How can a small helical protein grip a surface where aromatic and aliphatic side chains lie among charges of both signs? It has to cover the oily groups while finding partners for the polar ones. Here that surface, mostly helical, belongs to a DUF433 domain-containing protein from a Poribacteria bacterium.

Target: MDLRDYFDFIDDTSIRIKGHRVYIDEVLEEHLKGKAPEEILYCFKNLPLEKIYATLLYYEVNKVEIDAYLQRVRQYHEKSRQEWQTTQGPTLAIVEERNRLKKERERLIAEGKFDPILDRPAS

Starting minibinder, 69 residues: GPVDPAELARAKEIMDSMSPPRFARALDALAEAPEDPEDFDPADYEDIGLTLEQLEAVKIVWKHIKANQ

In silico complex, binder last:
């Protein structure tokens, strides 16, 4: 079994645990704070311990690449937060457009027309 | 109806206090929120790593956004 099979590689700031609304940076940031896998389990309802260990192992095997990924994610999240502080919250139009894009992607995945691993239309 | 100003102020403080990754998940929750804010149930989002207090803040922000359209 390939460890990469546990994840959806959406883009350069988004690696999601397959079947969940949890991204690996969330699990890894808790790990880097010193939490044990069983403590991390309580942070994410319905995330099985197997997938937490898969995330930790993937990190250990790919440490240089994932450290770089985590830096990109931290910068991306900080920019999103600064935009929120400037606007005092997203406008309805921004929230609706984000929701529309997510629904369109989900529809295309269900129809086999979008490859979520490559974050692009299926060829 | 409009959200109570004190309740909104507290919700904004909670949103502002989130670490950047937690805040990104709050935006995802807003993007997935039901059209009617009264149908937003924090229990449906416990799997994304936010506390119930943070999810209540997201709900209050969503109510505010919908009330001002």
């Amino acid at each position: 079994m390939d460890l990469r099979d546990y994840f959806d590689f959406i883009d350069d700031t988004s690696i999601r645990i397959k079947g969940h609304r949890v991204y690996i940076d969330e699990v890894l940031e808790e790990h880097l704070k010193g939490k044990a896998p069983e403590e991390i389990l309580y942070c994410f309802k319905n995330l099985p311990l197997e997938k937490i260990y898969a995330t930790l192992l993937y990190y250990e095997v790919n440490k240089v690449e994932i450290d770089a990924y985590l830096q990109r994610v931290r910068q991306y999240h900080e920019k999103s937060r600064q935009e929120w502080q400037t606007t005092q919250g997203p406008t309805l139009a921004i929230v609706e457009e984000r929701n529309r894009l997510k629904k369109e992607r989900e529809r295309l995945i269900a129809e086999g027309k979008f490859d979520p691993i490559l974050d692009r239309p299926a060829s | 109806g409009p959200v109570d100003p004190a309740e909104l102020a507290r919700a904004k403080e909670i949103m502002d206090s989130m670490s950047p990754p937690r805040f990104a998940r709050a935006l995802d929750a807003l993007a997935e929120a039901p059209e009617d804010p009264e149908d937003f149930d924090p229990a449906d989002y416990e799997d994304i790593g936010l506390t119930l207090e943070q999810l209540e803040a997201v709900k209050i922000v969503w109510k505010h956004i919908k009330a001002n359209q």

All structures and effects on binding described here are computed, and none is measured in a laboratory. Each candidate makes substitutions in the incumbent, the best binder so far, and is compared with it.

## Candidate 1

The binder's loop residue I48 rests against target R21. What follows from I to M at position 48?

Result: The substitution is predicted to be tolerated, with no clear gain, and the incumbent stays. Methionine also rests against R21, apparently doing the same job.

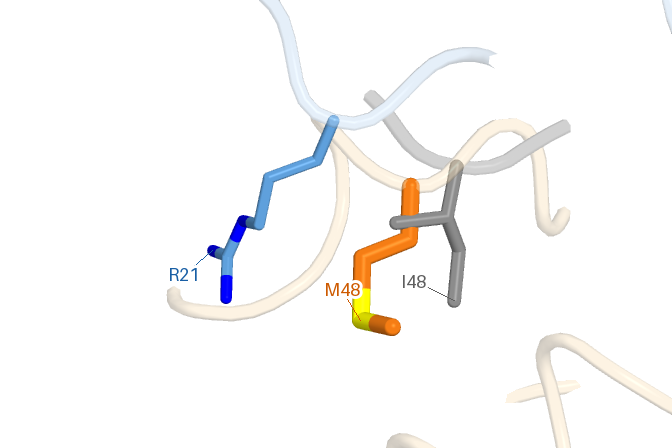
I to M at position 48 beside target R21, with the old side chain gray, the new one orange and the target blue. These views use one predicted model apiece and draw its polar contacts as dashes; some don't hold up in repeat predictions, and the text doesn't count them.

## Candidate 2

In binder helix 2, D28 forms salt bridges with target R98 and K102. How does D to W at position 28 fare?

Result: It is predicted to diminish binding and is dropped. The binder cannot be placed reliably, so blaming the ring's bulk is only a guess.

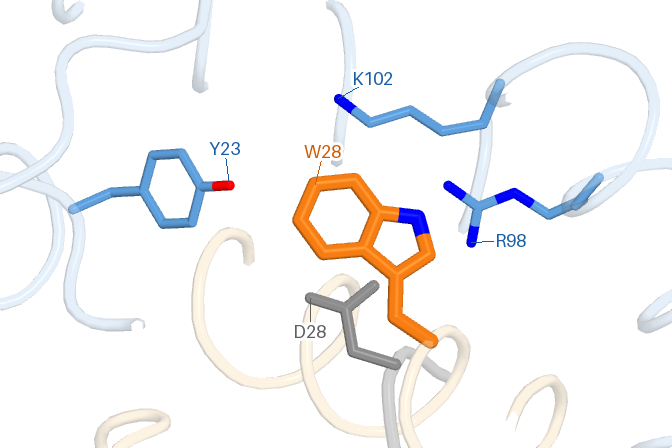
D to W at position 28, with target Y23, R98 and K102.

## Candidate 3

What if that salt-bridging aspartate becomes a neutral amide, through D to Q at position 28?

Result: This is predicted to boost binding and gives a new incumbent. The binder shifts: its Q28 meets target L101 and its L27 gains target W84, A93 and I94, although some other contacts lapse. The added hydrophobic packing probably outweighs the lost salt bridges.

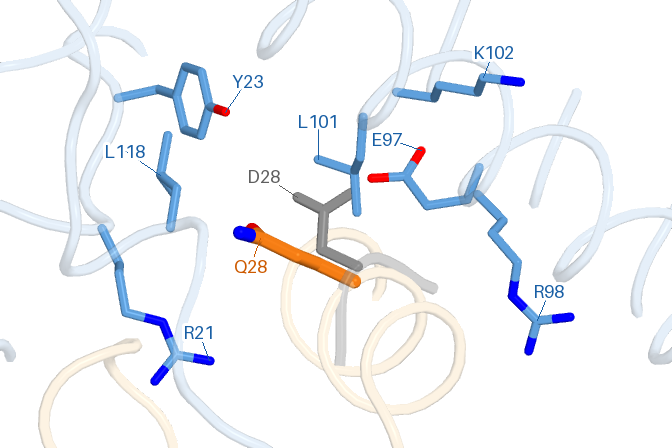
D to Q at position 28, with target residues including E97, R98, L101 and K102.

## Candidate 4

Binder A24 in helix 2 touches target H77, and binder V61 in helix 3 touches target W84. What comes of A to N at position 24 with V to M at position 61?

Result: The pair is predicted to be advantageous, and both carry forward. Each keeps its partner, while binder R22 gains a salt bridge to target E30, and binder R25 and Q28 gain hydrogen bonds to the target's R21 backbone and E97, respectively. Helix 2 may sit better, but neither substitution can be credited alone.

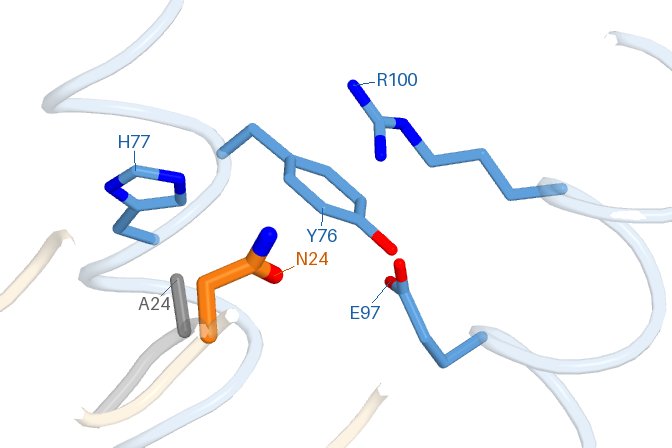
A to N at position 24, with target Y76, H77, E97 and R100.

## Candidate 5

The incumbent's I48 lies against target R21. Does I to L at position 48, which moves a methyl branch, matter?

Result: Binding is predicted to diminish sharply, so isoleucine stays. Leucine still touches R21, but binder Q28 loses target E97 and binder P21 loses target E29, while other contacts form. The local contacts do not explain so large an effect.

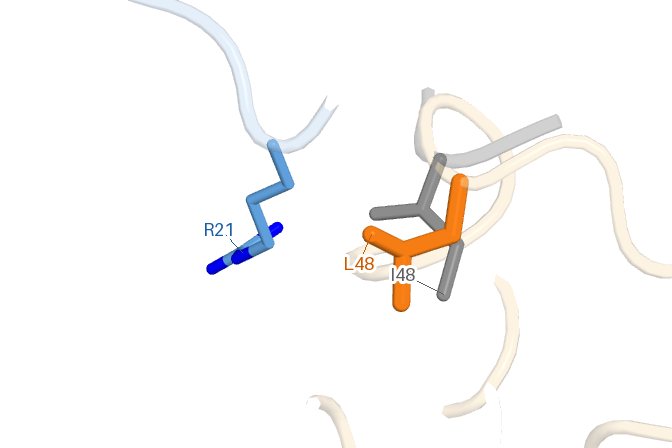
I to L at position 48, with target R21.

## Candidate 6

Binder F23 in helix 2 lies against target R81 and W84, and binder I48 against target R21. What happens with F to W at position 23 plus I to W at position 48?

Result: Together they are predicted to be highly damaging and are discarded. No dependable arrangement emerges. Either larger ring might crowd the interface.

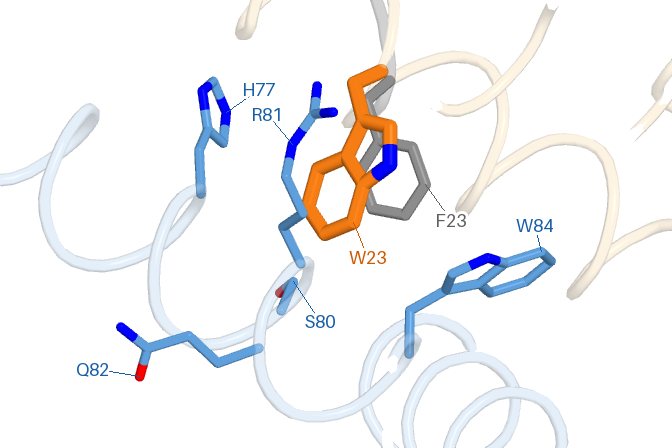
F to W at position 23, overlaid on the earlier pose, with target H77, S80, R81, Q82 and W84.

## Candidate 7

P20, at the start of binder helix 2, touches target H77. What does P to G at position 20 do?

Result: Glycine is predicted to boost binding and joins the incumbent. Its backbone hydrogen-bonds to H77. Binder S19 gains a backbone hydrogen bond to target R81, and binder P21 and F23 reach target H77 and S80, respectively. Removing the proline ring frees an amide NH and plausibly lets this turn settle closer.

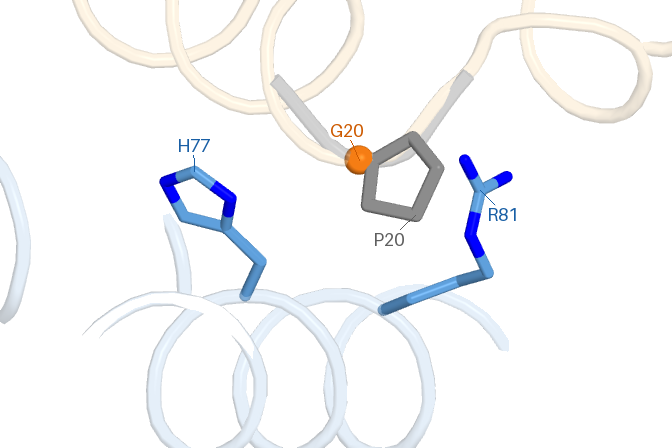
P to G at position 20, with target H77 and R81.

## Candidate 8

The neighboring binder P21 contacts target E26, E29 and H77. What about P to S at position 21?

Result: Serine is predicted to be tolerated, leaving binding about level, and is not adopted. It hydrogen-bonds to target D25 and, through its backbone, to E29. These gains may offset the lost bond between binder S19 and target R81.

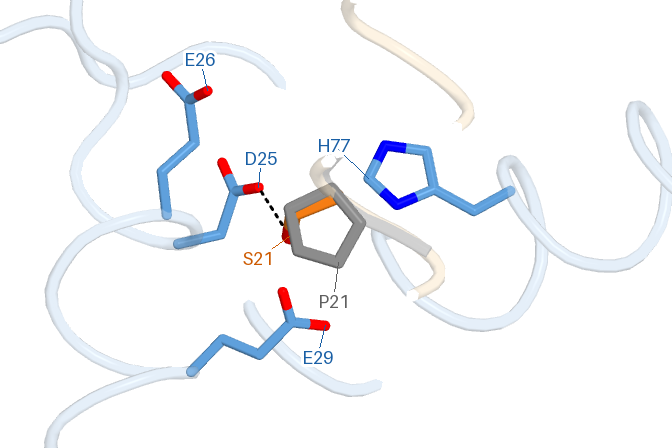
P to S at position 21, with target D25, E26, E29 and H77.

## Candidate 9

D16 in binder helix 1 hydrogen-bonds to target R81 through its backbone. How does D to G at position 16 turn out?

Result: It is predicted to be very damaging, and aspartate remains. Glycine only grazes target R81 and W84. Its flexibility may loosen the helix that positions the backbone bond.

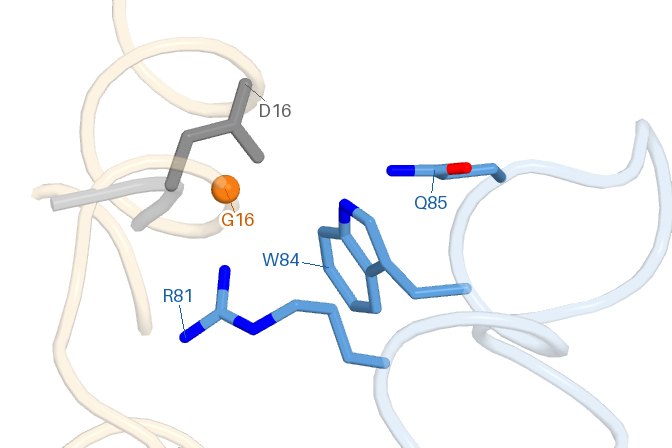
D to G at position 16, with target R81, W84 and Q85.

## Candidate 10

In binder helix 2, L30 contacts target W84 and I94, while binder A31 contacts target E97 and R98. What follows from L to I at position 30 with A to G at position 31?

Result: The combination is predicted to diminish binding greatly and is set aside. Both backbones bond to target R98, but isoleucine loses W84 and glycine loses alanine's packing. Thinner packing or a less stable helix could be responsible, through either substitution.

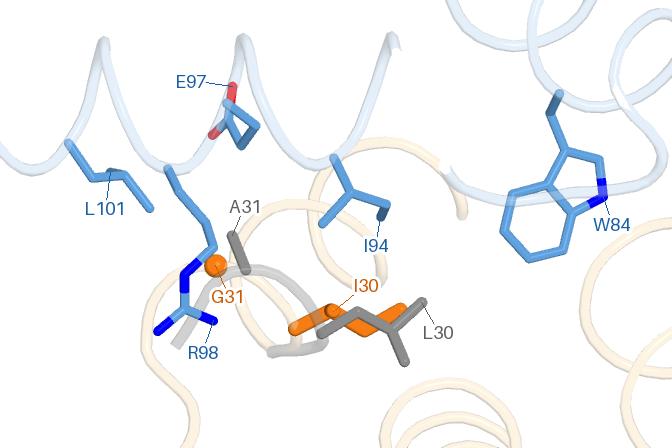
L to I at position 30 and A to G at position 31, with target W84, I94, E97, R98 and L101.

## Candidate 11

Binder A31 sits against target E97 and R98, with a backbone bond to the latter. What does A to K at position 31 bring?

Result: Lysine is predicted to be severely damaging, so alanine stays. It hydrogen-bonds to target Y76 in a shifted complex, where binder G20 loses its bond to target H77. A long cation probably fits poorly beside R98.

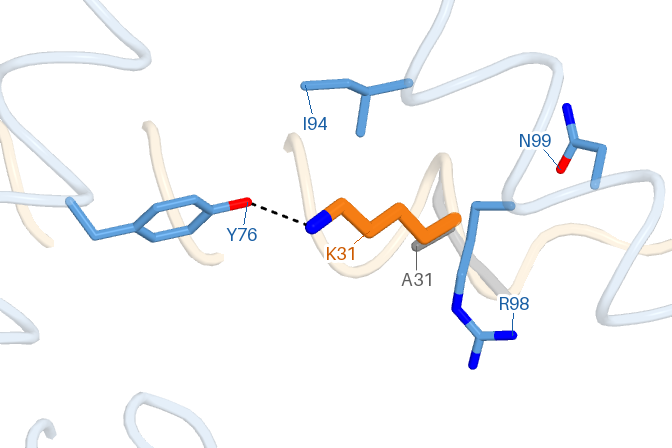
A to K at position 31, the old binder overlaid on the new pose, with target Y76, I94, R98 and N99.

## Candidate 12

The backbone of binder loop residue S19 bonds to target R81, and binder F23 contacts target S80, R81 and W84. How do S to N at position 19 and F to Y at position 23 fare?

Result: They are predicted to diminish binding steeply, and neither is kept. Without a trustworthy structure, the cause remains open.

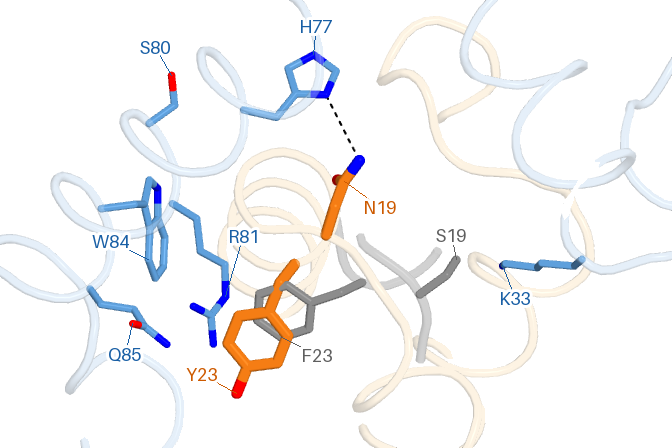
S to N at position 19 and F to Y at position 23, with target residues including S80, R81 and W84.

## Candidate 13

What does S to K at position 19 do alone, where serine's backbone bonds to target R81?

Result: The substitution is predicted to be highly damaging and is rejected. The binder's placement is uncertain, though repulsion from target K33 and R81 is one possible cause.

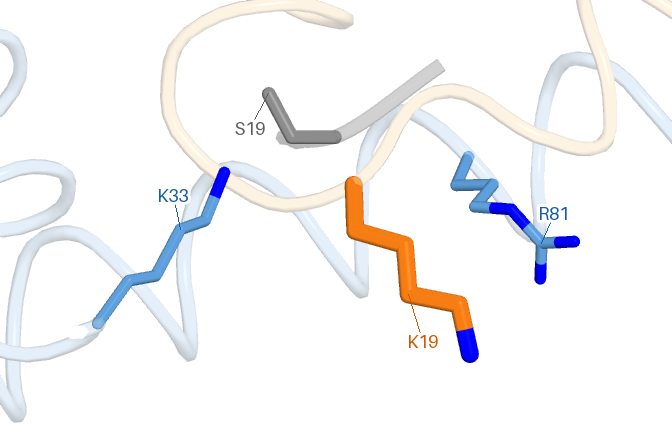
S to K at position 19, with target K33 and R81.

## Candidate 14

Binder Q28 hydrogen-bonds to target E97 and touches target L101. What comes of Q to H at position 28?

Result: Histidine is predicted to diminish binding strongly, so glutamine stays. It keeps those partners and adds target Y23 and R100, but binder G20 and R25 lose their hydrogen bonds to target H77 and R21. Accommodating a rigid ring may unsettle the rest of the helix.

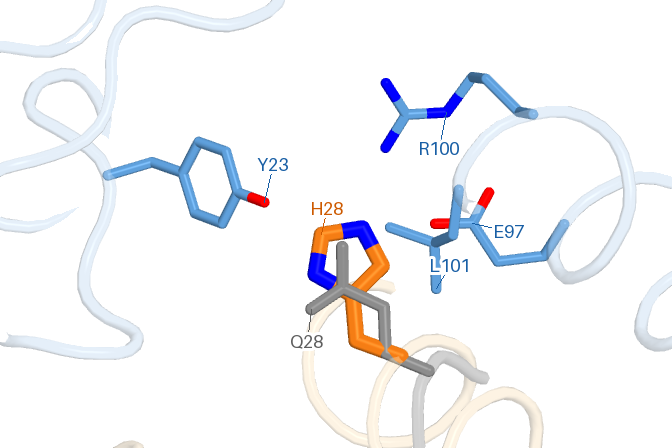
Q to H at position 28, with target Y23, E97, R100 and L101.

## Candidate 15

Binder I48 still touches target R21. How does I to M at position 48 fare in the present incumbent?

Result: This time it is predicted to be very damaging and is dropped. Methionine keeps the contact, but binder D44 and S19 lose backbone bonds to target R21 and R81. Tolerance here seems to depend on the surrounding interface.

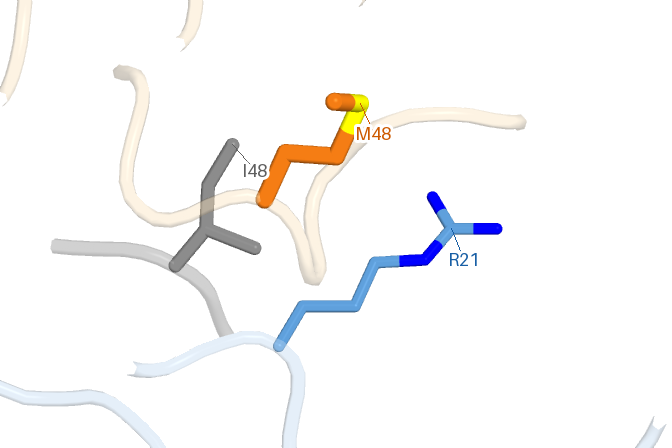
I to M at position 48, with target R21.

## Candidate 16

Binder loop residue D47 forms a salt bridge with target R21. What is the effect of D to W at position 47?

Result: Binding is predicted to diminish greatly, and the incumbent stands. Tryptophan lies against R21, but the salt bridge and binder D44's backbone bond disappear. Packing apparently cannot replace this polar network.

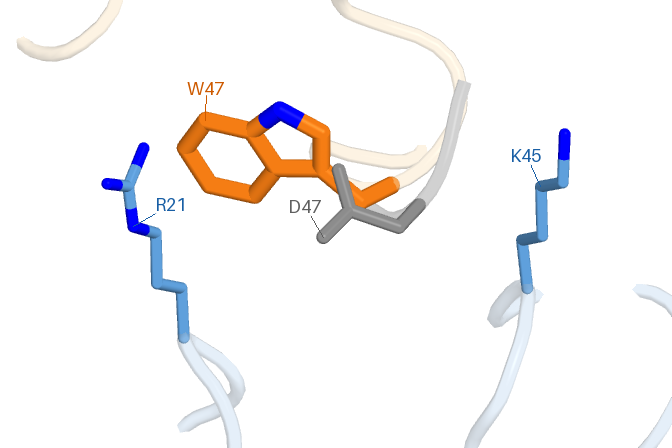
D to W at position 47, with target R21 and K45.

## Candidate 17

Binder D16 bonds through its backbone to target R81, and binder Q28 engages target E97 and L101. What follows from D to E at position 16 with Q to D at position 28?

Result: The pair is predicted to be severely damaging and is discarded. Glutamate keeps R81 and adds target W84, while aspartate again bridges target R98 and K102. The binder shifts, and its L27 leaves target A93 and E97. Candidate 3 suggests that aspartate draws the helix into a poorer position, although glutamate's share is unknown.

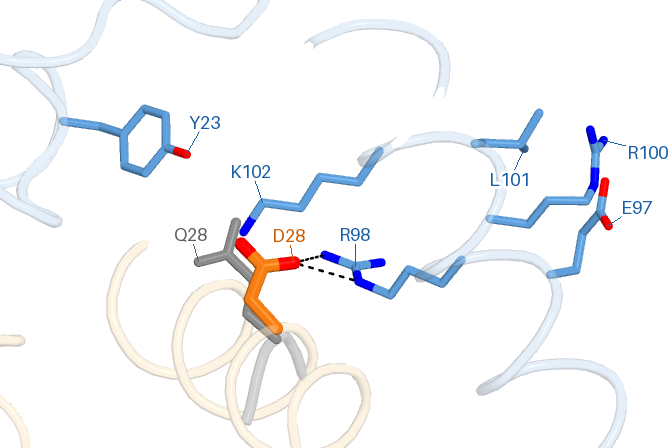
Q to D at position 28, with target residues including E97, R98, L101 and K102.

## What the predictions favor

The best design is candidate 7, predicted to bind far better than the start. It carries P to G at position 20, A to N at position 24, D to Q at position 28 and V to M at position 61.

Final sequence: GPVDPAELARAKEIMDSMSGPRFNRALQALAEAPEDPEDFDPADYEDIGLTLEQLEAVKIMWKHIKANQ

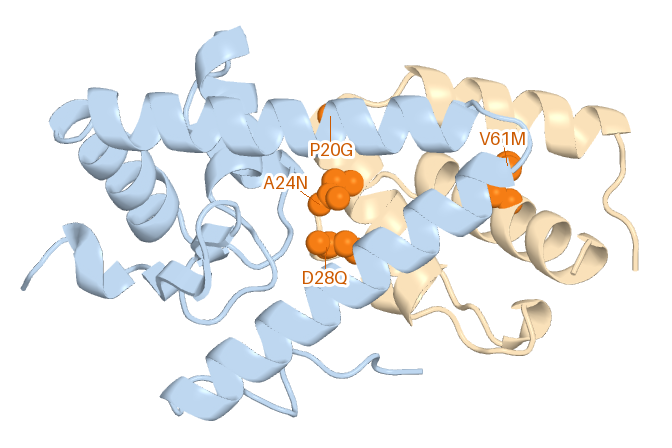
The final complex, with the target pale blue, the binder pale orange and side chains that differ from the start as orange spheres.

The predictions favor hydrophobic binder side chains, M15, F23, L27, L30 and M61, gathered around target W84. Binder D16, M18 and S19 offer backbone bonds to target R81, and glycine at position 20 does so to target H77. Along helix 2, the amides N24 and Q28 meet target E97, small A31 fits beside target R98, and binder R22 and R25 pair with target E30 and E26. In the binder's loop, acidic D47 and branched I48 hold target R21.

They disfavor glycine at binder position 16, lysine at 19 or 31, aspartate or an aromatic ring at 28, tryptophan at 47, and leucine or methionine at 48 in the later designs. Larger rings at 23 are suspect, though tried only alongside other substitutions. Extra contacts at one position can cost predicted binding when they displace backbone bonds elsewhere.